# Nanobody design against an archaeal cupin domain-containing protein

Target sequence: MKIINMRDLKEVSSSGERGQVIIIDCINEKDIVLGVREIGPNSMAPKRPHHHPLRQAMFVIEGTGFVTNGIERYRFKPGDFIVIDTNEEHYFESEGERVKMIEVRFP

Starting nanobody, numbered sequentially along the chain: QVQLQESGGGSVQAGGSLTLSCAASGYTFSKYYMGWFRQAPGKENEGVAAINPDGIGTTYADSVKGRFTISRDNAKDTVYLRMNSLKPEDTAIYYCASVKDFPRIREDWEYWGQGTQVTVSS

The two are predicted to dock like this:
């Protein structure tokens, strides 16, 4: 059993289409990812819409914004779970606040 | 000139199946996002499914997940919607649509077909 504070994990900065994304992974393995994602205000990420073969869920800790899958656009707020299907295209936009989310990818 | 032409619509009983096709011309089809939208009487136009240029990235409305499958054949410049387990609420005019860059909002969809009617009776 381990307890790890995110402040003790490595931060990686990645460029979105607009703004930056901070990536903090607790677990990053072939078939499982668990981490924190931070999107600055007025930002769009990832740099390009993407998809992957793993299932994905996000939990919104802070901030508001939009997520789109190309045919629908949903507003999200703190406390929301965002469930993304295998190979579903997705794209995040933040509003006037920083967005902080937990990301999980799994089989 | 870009043209999108739907076919394969018709009438079917609930539980039945249909496959819609959309033939594209006048542009480089393989570089475009393709989508299916529908409009039922008295309702707004809604997204049904979309597929990215490489044919792998796909999106479905929750109401059709597990029943409908979008696919494309870039050699034939055609996108398909296979519709299984059809329900009366699937009754609508179905439209093929196309856009070059990933659409963030419905208004980003650039080219539209004229639509094909699908009617599902009880």
């Amino acid at each position: 059993m381990k307890i790890i504070n995110m402040r003790d994990l490595k931060e990686v900065s990645s460029s979105g289409e607009r703004g930056q994304v901070i990536i903090i992974d607790c677990i990053n393995e072939k078939d499982i990812v668990l981490g924190v994602r931070e999107i600055g205000p007025n930002s769009m990420a990832p740099k390009r819409p993407h998809h992957h073969p793993l299932r994905q869920a996000m939990f919104v800790i802070e901030g508001t914004g939009f997520v789109t899958n190309g045919i629908e656009r949903y507003r999200f707020k703190p406390g929301d779970f965002i469930v993304i299907d295998t190979n579903e295209e997705h794209y995040f936009e933040s509003e006037g606040e920083r967005v902080k989310m937990i990301e999980v990818r799994f089989p | 000139q870009v043209q999108l032409q739907e076919s394969g619509g018709g009438s079917v009983q609930a539980g039945g199946s249909l496959t819609l096709s959309c033939a594209a011309s006048g542009y480089t089809f393989s570089k475009y996002y393709m989508g299916w939208f529908r409009q039922a009487p008295g309702k707004e136009n809604e997204g049904v499914a979309a597929i990215n240029p490489d044919g792998i990235g796909t999106t479905y409305a929750d109401s059709v997940k597990g029943r409908f499958t979008i696919s494309r054949d870039n050699a034939k410049d055609t996108v398909y919607l296979r519709m299984n387990s059809l329900k009366p609420e699937d009754t609508a005019i179905y439209y093929c649509a196309s856009v070059k860059d990933f659409p963030r909002i419905r208004e980003d969809w650039e080219y539209w077909g004229q639509g094909t009617q699908v009617t599902v009776s009880s």

The structures here are models, and every effect on binding is a prediction drawn from them rather than a measurement.

## Design 1: p.Thr59Tyr

In the starting nanobody, the first template, CDR2 residue Thr59 hydrogen-bonded to the backbone of target Asn69 and lay against Asn69, Ile71 and Glu88. With tyrosine there, the design was predicted to bind worse. Tyr59 hydrogen-bonded to target Glu89 but gave up the Asn69 bond and the Ile71 contact, and binder Thr58 lost its backbone bond to target Asn87. The ring was probably too large for this close approach.

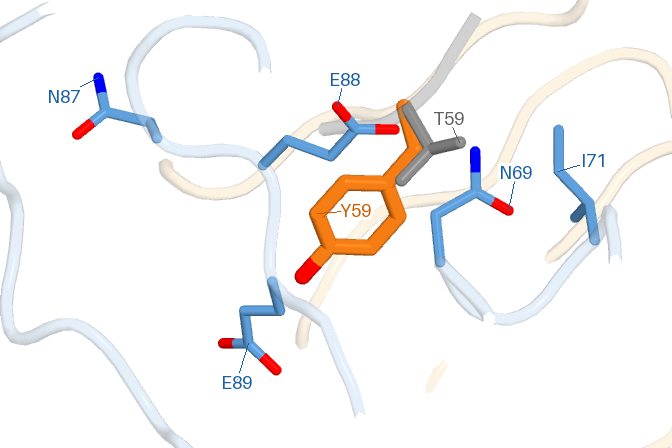
p.Thr59Tyr near target Asn69, Ile71 and Glu89, with the old side chain gray, the new one orange and target residues blue. Here and below, any dashes link polar atoms that lie close in one sampled model; the text follows the consensus of the predictions, so the two can differ.

## Design 2: p.Thr58Arg/p.Phe102Ala

Thr58 in CDR2 paired backbone to backbone with target Asn87, while Phe102 in CDR3 covered target Pro49, Thr68, Asn69, Gly70, Glu89 and Tyr91. The double mutant ranked far better and became the template.

Arg58 kept the backbone pairing. Ala102 touched target Arg48 and Pro49, and its backbone hydrogen-bonded to Arg48. Binder Phe37 reached target Ile71, and binder Arg104 settled against Arg48 despite their like charges. Removing the ring may have let CDR3 sit closer, but neither mutation was tested alone.

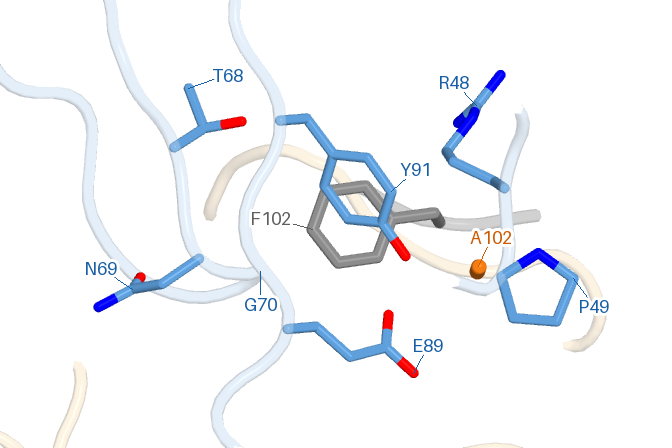
p.Phe102Ala with target Arg48, Pro49, Gly70 and Tyr91.

## Design 3: p.Ile105Gly

Ile105 in CDR3 rested against target Thr68 and Arg73. The modelled interaction got weaker with glycine, which only grazed Thr68 and Gly70. Neighboring binder Arg104 also lost its backbone bond to target Gly70. Glycine offers Arg73 no side chain and adds flexibility, which probably loosened the loop.

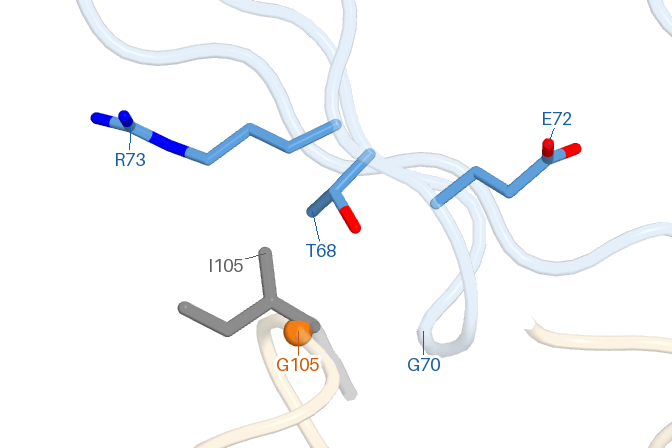
p.Ile105Gly with target Thr68, Gly70 and Arg73.

## Design 4: p.Ile56Tyr/p.Pro103Tyr

Ile56 in CDR2 contacted target His51 and Asn87, and Pro103 in CDR3 lay against target Gly70. The calculation strongly disfavored tyrosines at these positions. No reliable binding arrangement emerged, so new contacts could not be assigned. Either ring might have crowded the interface.

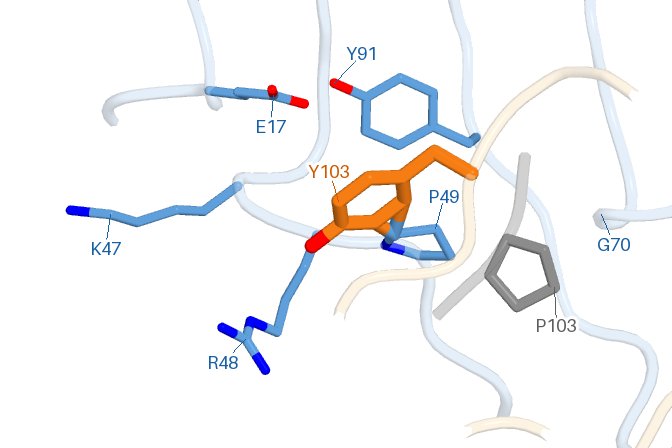
p.Pro103Tyr with target Arg48, Pro49, Gly70 and Tyr91.

## Design 5: p.Gly57Leu

Gly57 in CDR2 only brushed target His51 and Asn87. Leucine had a large negative predicted effect. It made contact with His51, Asn87 and Glu89, but binder Asn52, Arg58 and Thr59 lost their hydrogen bonds to target His51, Asn87 and Asn69, respectively. The added side chain probably displaced the loop, showing how filling a space can cost more than it gains.

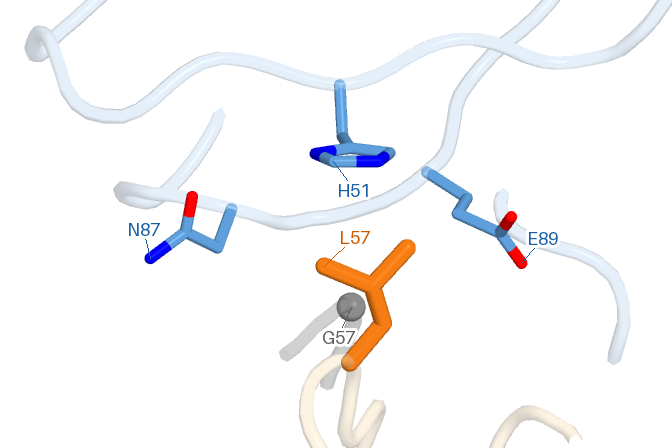
p.Gly57Leu with target His51, Asn87 and Glu89.

## Design 6: p.Tyr33Phe

Tyr33 in CDR1 leaned on target Glu89 and hydrogen-bonded to it. Phenylalanine, which lacks only the hydroxyl, was predicted to bind better, and this design became the template.

Phe33 made just a faint contact with target Pro49, while binder Asp54 replaced Asn52 as the hydrogen-bond partner of target His51. Dropping the hydroxyl may have allowed a small repositioning, although the contacts do not clearly explain the gain.

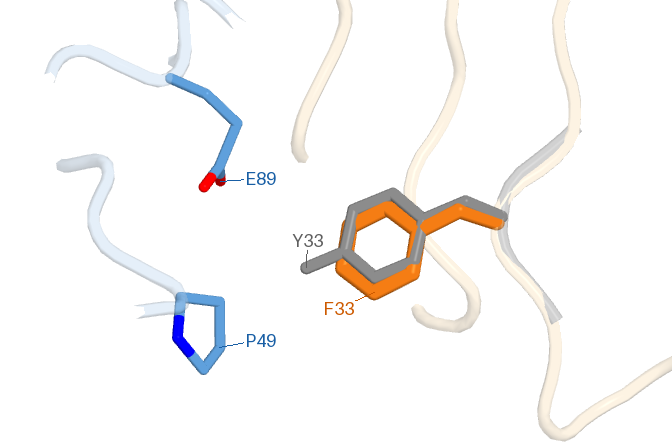
p.Tyr33Phe with target Pro49 and Glu89.

## Design 7: p.Pro103Ala

Binder Pro103, seated against target Gly70, was next changed on its own. The alanine variant ranked worse. It still touched Gly70, yet binder Thr59 lost its bond to the target Asn69 backbone. Proline restricts backbone rotation, so its value probably lay in shaping CDR3 and positioning the rest of the nanobody.

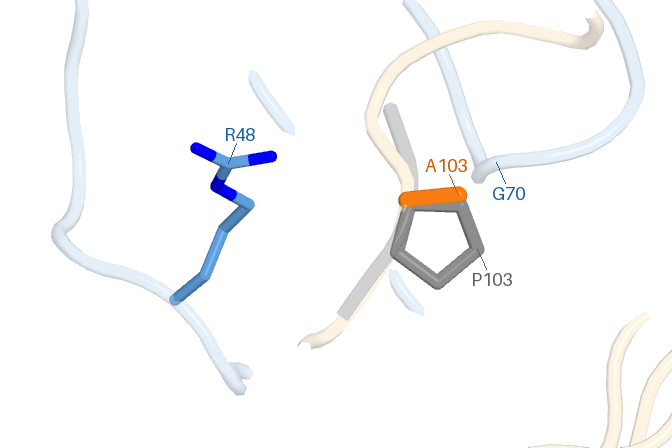
p.Pro103Ala with target Arg48 and Gly70.

## Design 8: p.Gly57Leu/p.Arg106Tyr

Both original residues made only glancing contacts, Gly57 in CDR2 with target His51 and Asn87, and Arg106 in CDR3 with target Gly70 and Ile71. Predicted binding was far worse, and the model could not place the nanobody with confidence. Leu57 had already been costly alone, so this result said little about Tyr106.

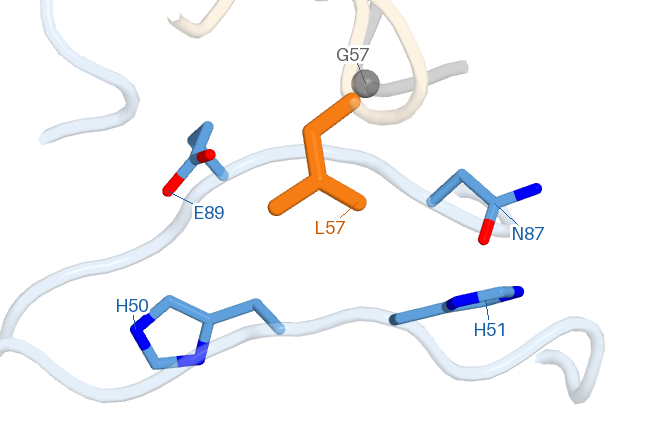
p.Gly57Leu with target His50, His51, Asn87 and Glu89.

## Design 9: p.Ile56Leu/p.Arg106Leu

Binder Ile56 sat against target His51 and Asn87, while binder Arg106 skimmed target Gly70 and Ile71. The modelled interaction weakened with the two leucines. Leu56 scarcely reached its partners, and Leu106 had no consistent contact. The hydrogen bonds from binder Asp54 to target His51 and from binder Thr59 to target Asn69 disappeared. Isoleucine's branching near the backbone may fit better, though either mutation could have been responsible.

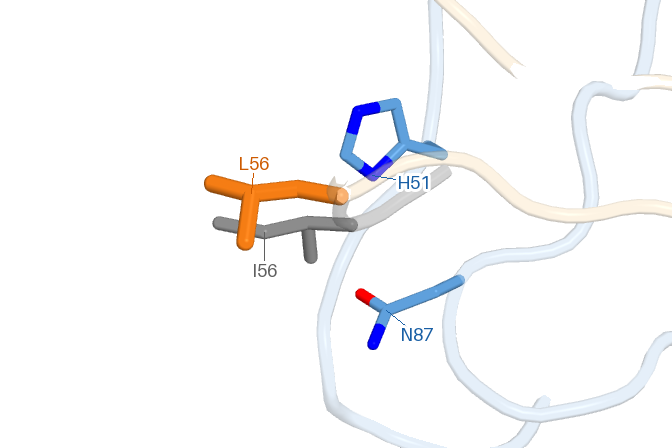
p.Ile56Leu with target His51 and Asn87.

## Design 10: p.Pro103Leu/p.Arg104Glu

In CDR3, Pro103 touched target Gly70, and Arg104 lay along target Met44 and Arg48 while its backbone bonded to Thr68 and Gly70. This pair ranked far worse and yielded no trustworthy model of the complex. Glutamate might seem a natural partner for Arg48, but any benefit could have been hidden by the loss of proline.

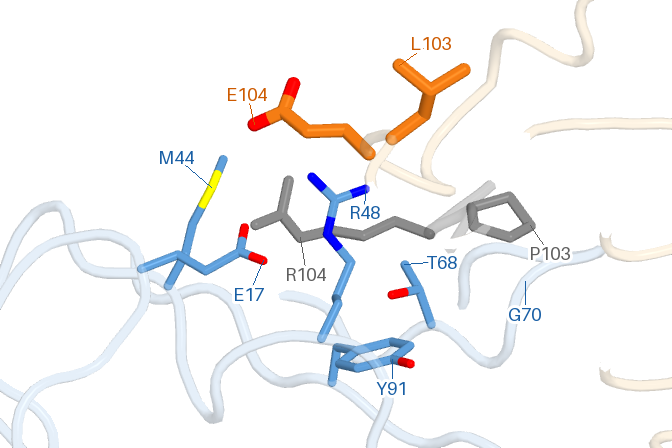
p.Pro103Leu/p.Arg104Glu laid onto the template's pose, with target Met44, Arg48, Thr68 and Gly70.

## Design 11: p.Pro103Gly

Here glycine replaced the CDR3 proline lying against target Gly70. The predicted effect was strongly negative. Gly103 made only marginal contacts, and the bonds from binder Arg104 to target Gly70 and from binder Thr59 to target Asn69 were lost. New contacts by binder Phe33 and Asn52 did not compensate. That the most flexible residue fared worse than alanine supported a shaping role for proline.

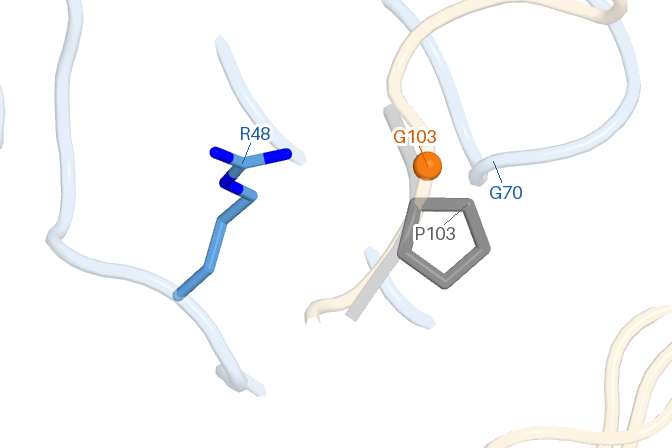
p.Pro103Gly with target Arg48 and Gly70.

## Design 12: p.Arg104Gln/p.Asp108Gly

Both CDR3 residues met target Arg48. Arg104 lay against it and Met44 while making backbone bonds to Thr68 and Gly70, and Asp108 formed a salt bridge with it. The variant was predicted to bind much worse.

Gln104 kept only a faint touch on Arg48, Gly108 had no lasting contact, and binder Arg106 came near the like-charged target Arg73. CDR3 had probably slipped after losing its anchors, though the mutations' separate shares were unknown.

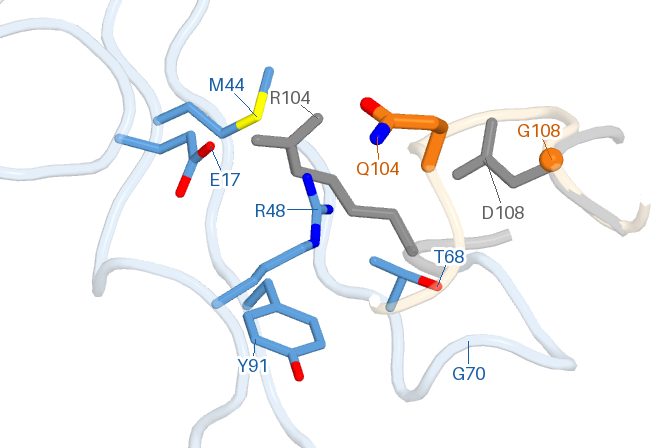
p.Arg104Gln/p.Asp108Gly with target Met44, Arg48, Thr68 and Gly70.

## Design 13: p.Ile105Asp

Binder Ile105 presented a hydrophobic side chain to target Thr68 and Arg73. The calculation favored aspartate, and the mutation was carried into the template.

Asp105 formed a salt bridge with Arg73 and also touched Glu72. Binder Phe33 gained firmer contact with target Pro49, as did binder Arg104 with target Thr68. Together with the glycine result, this suggested that position 105 benefits from a side chain that reaches Arg73, especially one of opposite charge.

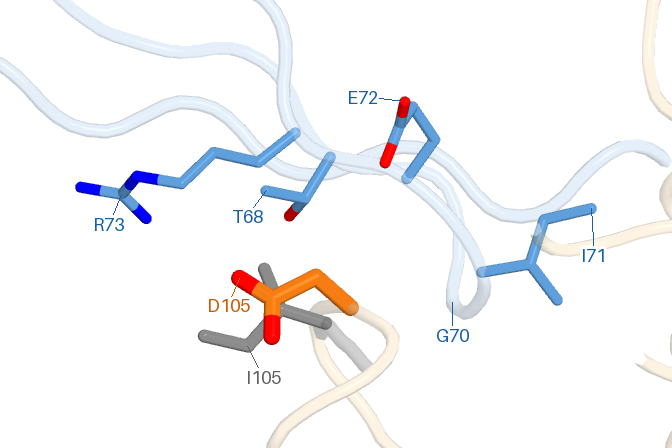
p.Ile105Asp with target Thr68, Glu72 and Arg73.

## Design 14: p.Asp108Tyr

Asp108, the CDR3 salt-bridge partner of target Arg48, was changed alone. The modelled interaction became much weaker. Tyr108 found no stable partner, and the bonds from binder Ala102 to Arg48 and from binder Thr59 to target Asn69 vanished. The aspartate had probably held Arg48 in place and offset the nearby positive charge of binder Arg104.

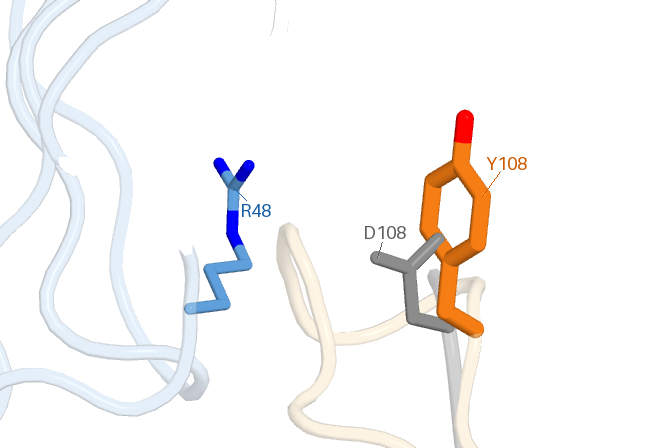
p.Asp108Tyr with target Arg48.

## Design 15: p.Thr59Ser

In this template, CDR2 residue Thr59 hydrogen-bonded to the backbone at target Asn69 and Glu89 and touched Asn69, Ile71 and Glu88. Serine ranked about the same, so threonine stayed. Ser59 let go of Glu88 and Glu89 but kept the Asn69 bond and Ile71 contact, both of which tyrosine had lost. A small hydroxyl-bearing side chain seemed sufficient.

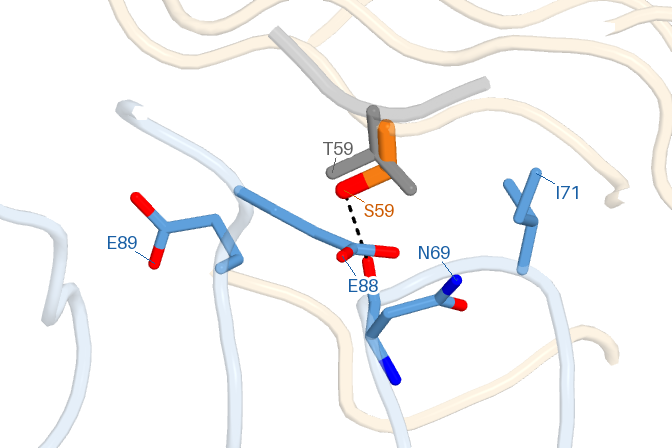
p.Thr59Ser with target Asn69, Ile71, Glu88 and Glu89.

## Design 16: p.Pro103Ser/p.Asp108Glu

These mutations altered the CDR3 residues that rested on target Gly70 and paired with target Arg48, respectively. The combination was heavily disfavored by the calculation. Ser103 made only weak contacts, Glu108 formed no salt bridge despite its charge, and binder Arg104 lost its backbone bond to Gly70. Glutamate may be too long, but losing proline could by itself explain the result.

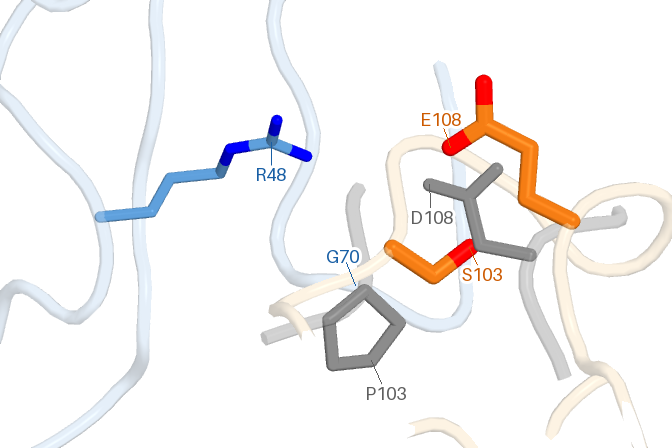
p.Pro103Ser/p.Asp108Glu with target Arg48 and Gly70.

## Design 17: p.Ile56Gln/p.Pro103Thr

Polar residues replaced binder Ile56, which touched target His51 and Asn87, and binder Pro103, which touched target Gly70. The design was predicted to bind far worse, and its placement was too uncertain to read contacts from. This matched the earlier proline replacements and left the effect of Gln56 unresolved.

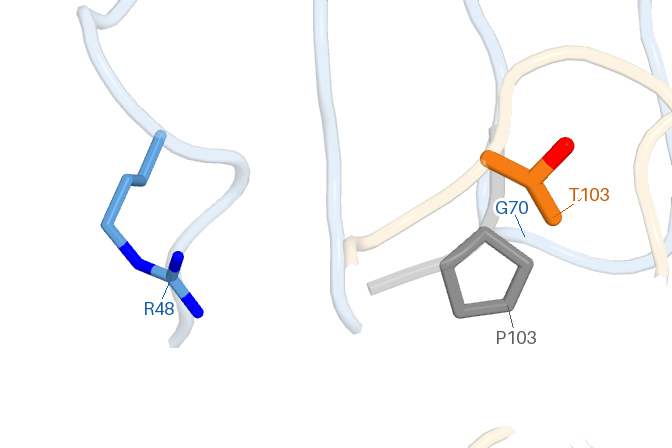
p.Pro103Thr with target Arg48 and Gly70.

## Design 18: p.Ile56Val/p.Arg104Tyr

Ile56 in CDR2 spanned target His51 and Asn87. Arg104 in CDR3 touched target Met44, Arg48 and Thr68, with backbone bonds to Thr68, Asn69 and Gly70. The predicted effect was negative.

Val56 reached only His51. Tyr104 kept the Thr68 bond, hydrogen-bonded to target Glu93 and lay against Arg73, but lost the Asn69 and Gly70 bonds. Binder Asp105 also lost its salt bridge to Arg73. The ring may have disturbed that pairing, although valine could have contributed to the decline.

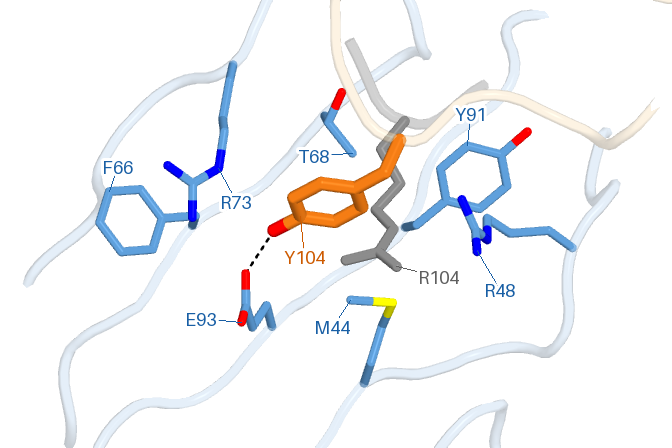
p.Arg104Tyr with target Met44, Thr68, Arg73 and Glu93.

## Design 19: p.Pro103Ile

Isoleucine took the place of binder Pro103 against target Gly70, and the design ranked much worse. Ile103 preserved that contact, but its neighbors suffered: binder Ala102 left target Pro49, Arg104 lost its backbone bond to Gly70, and Asp105 left target Glu72. Hydrophobic bulk apparently could not substitute for proline's backbone geometry.

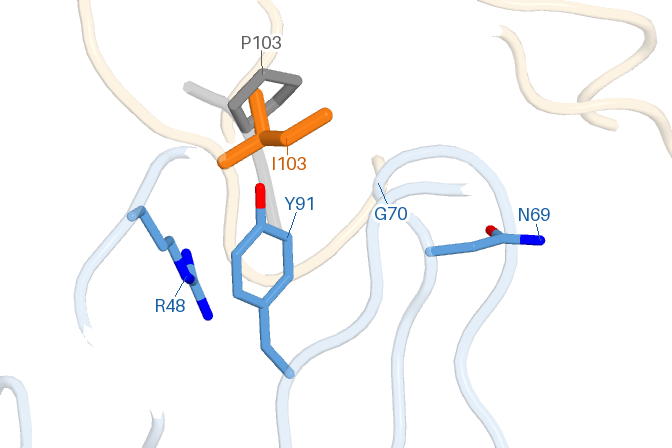
p.Pro103Ile with target Arg48, Asn69, Gly70 and Tyr91.

## The final design

The best overall was design 13, carrying p.Tyr33Phe/p.Thr58Arg/p.Phe102Ala/p.Ile105Asp. It was predicted to bind far better than the starting nanobody, and its interface was modelled with confidence.

Final sequence: QVQLQESGGGSVQAGGSLTLSCAASGYTFSKYFMGWFRQAPGKENEGVAAINPDGIGRTYADSVKGRFTISRDNAKDTVYLRMNSLKPEDTAIYYCASVKDAPRDREDWEYWGQGTQVTVSS

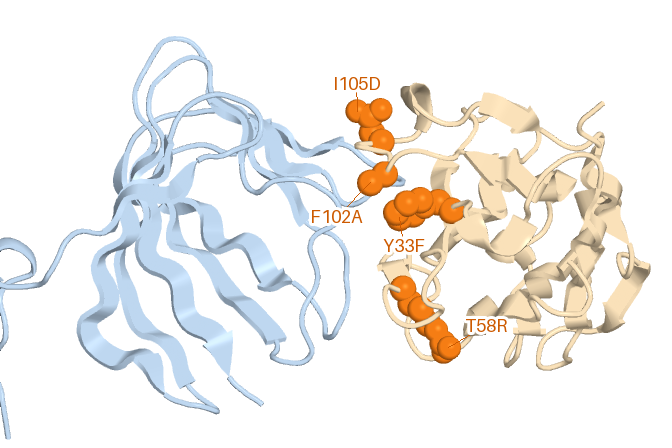
The final complex, with the target pale blue, the binder pale orange and side chains that differ from the start shown as orange spheres.

## What the predictions favored against this target

In CDR3, the predictions favored a loop shaped to make backbone hydrogen bonds with target Thr68, Asn69 and Gly70. Binder Pro103 appeared central, since every design that replaced it ranked worse. Arg104 supplied those bonds, although it was never mutated alone. Aspartates were favored at binder positions 105 and 108, facing target Arg73 and Arg48. Alanine at 102 and arginine at 58 gave the largest gain, but only their joint effect was known.

In CDR2, the predictions favored a close fit to target His51, Asn69 and Asn87. This meant glycine at binder position 57 and threonine or serine at 59, whose bond to the Asn69 backbone was missing in many poorer designs. Isoleucine at 56 was never bettered, though its replacements always came with another mutation. In CDR1, phenylalanine was preferred to tyrosine at 33.

The changes to avoid were added bulk at binder positions 57 and 59, any replacement of Pro103, glycine at 105 and loss of the salt bridge at 108. New side-chain contacts did not pay when they came at the expense of hydrogen bonds to the target's backbone.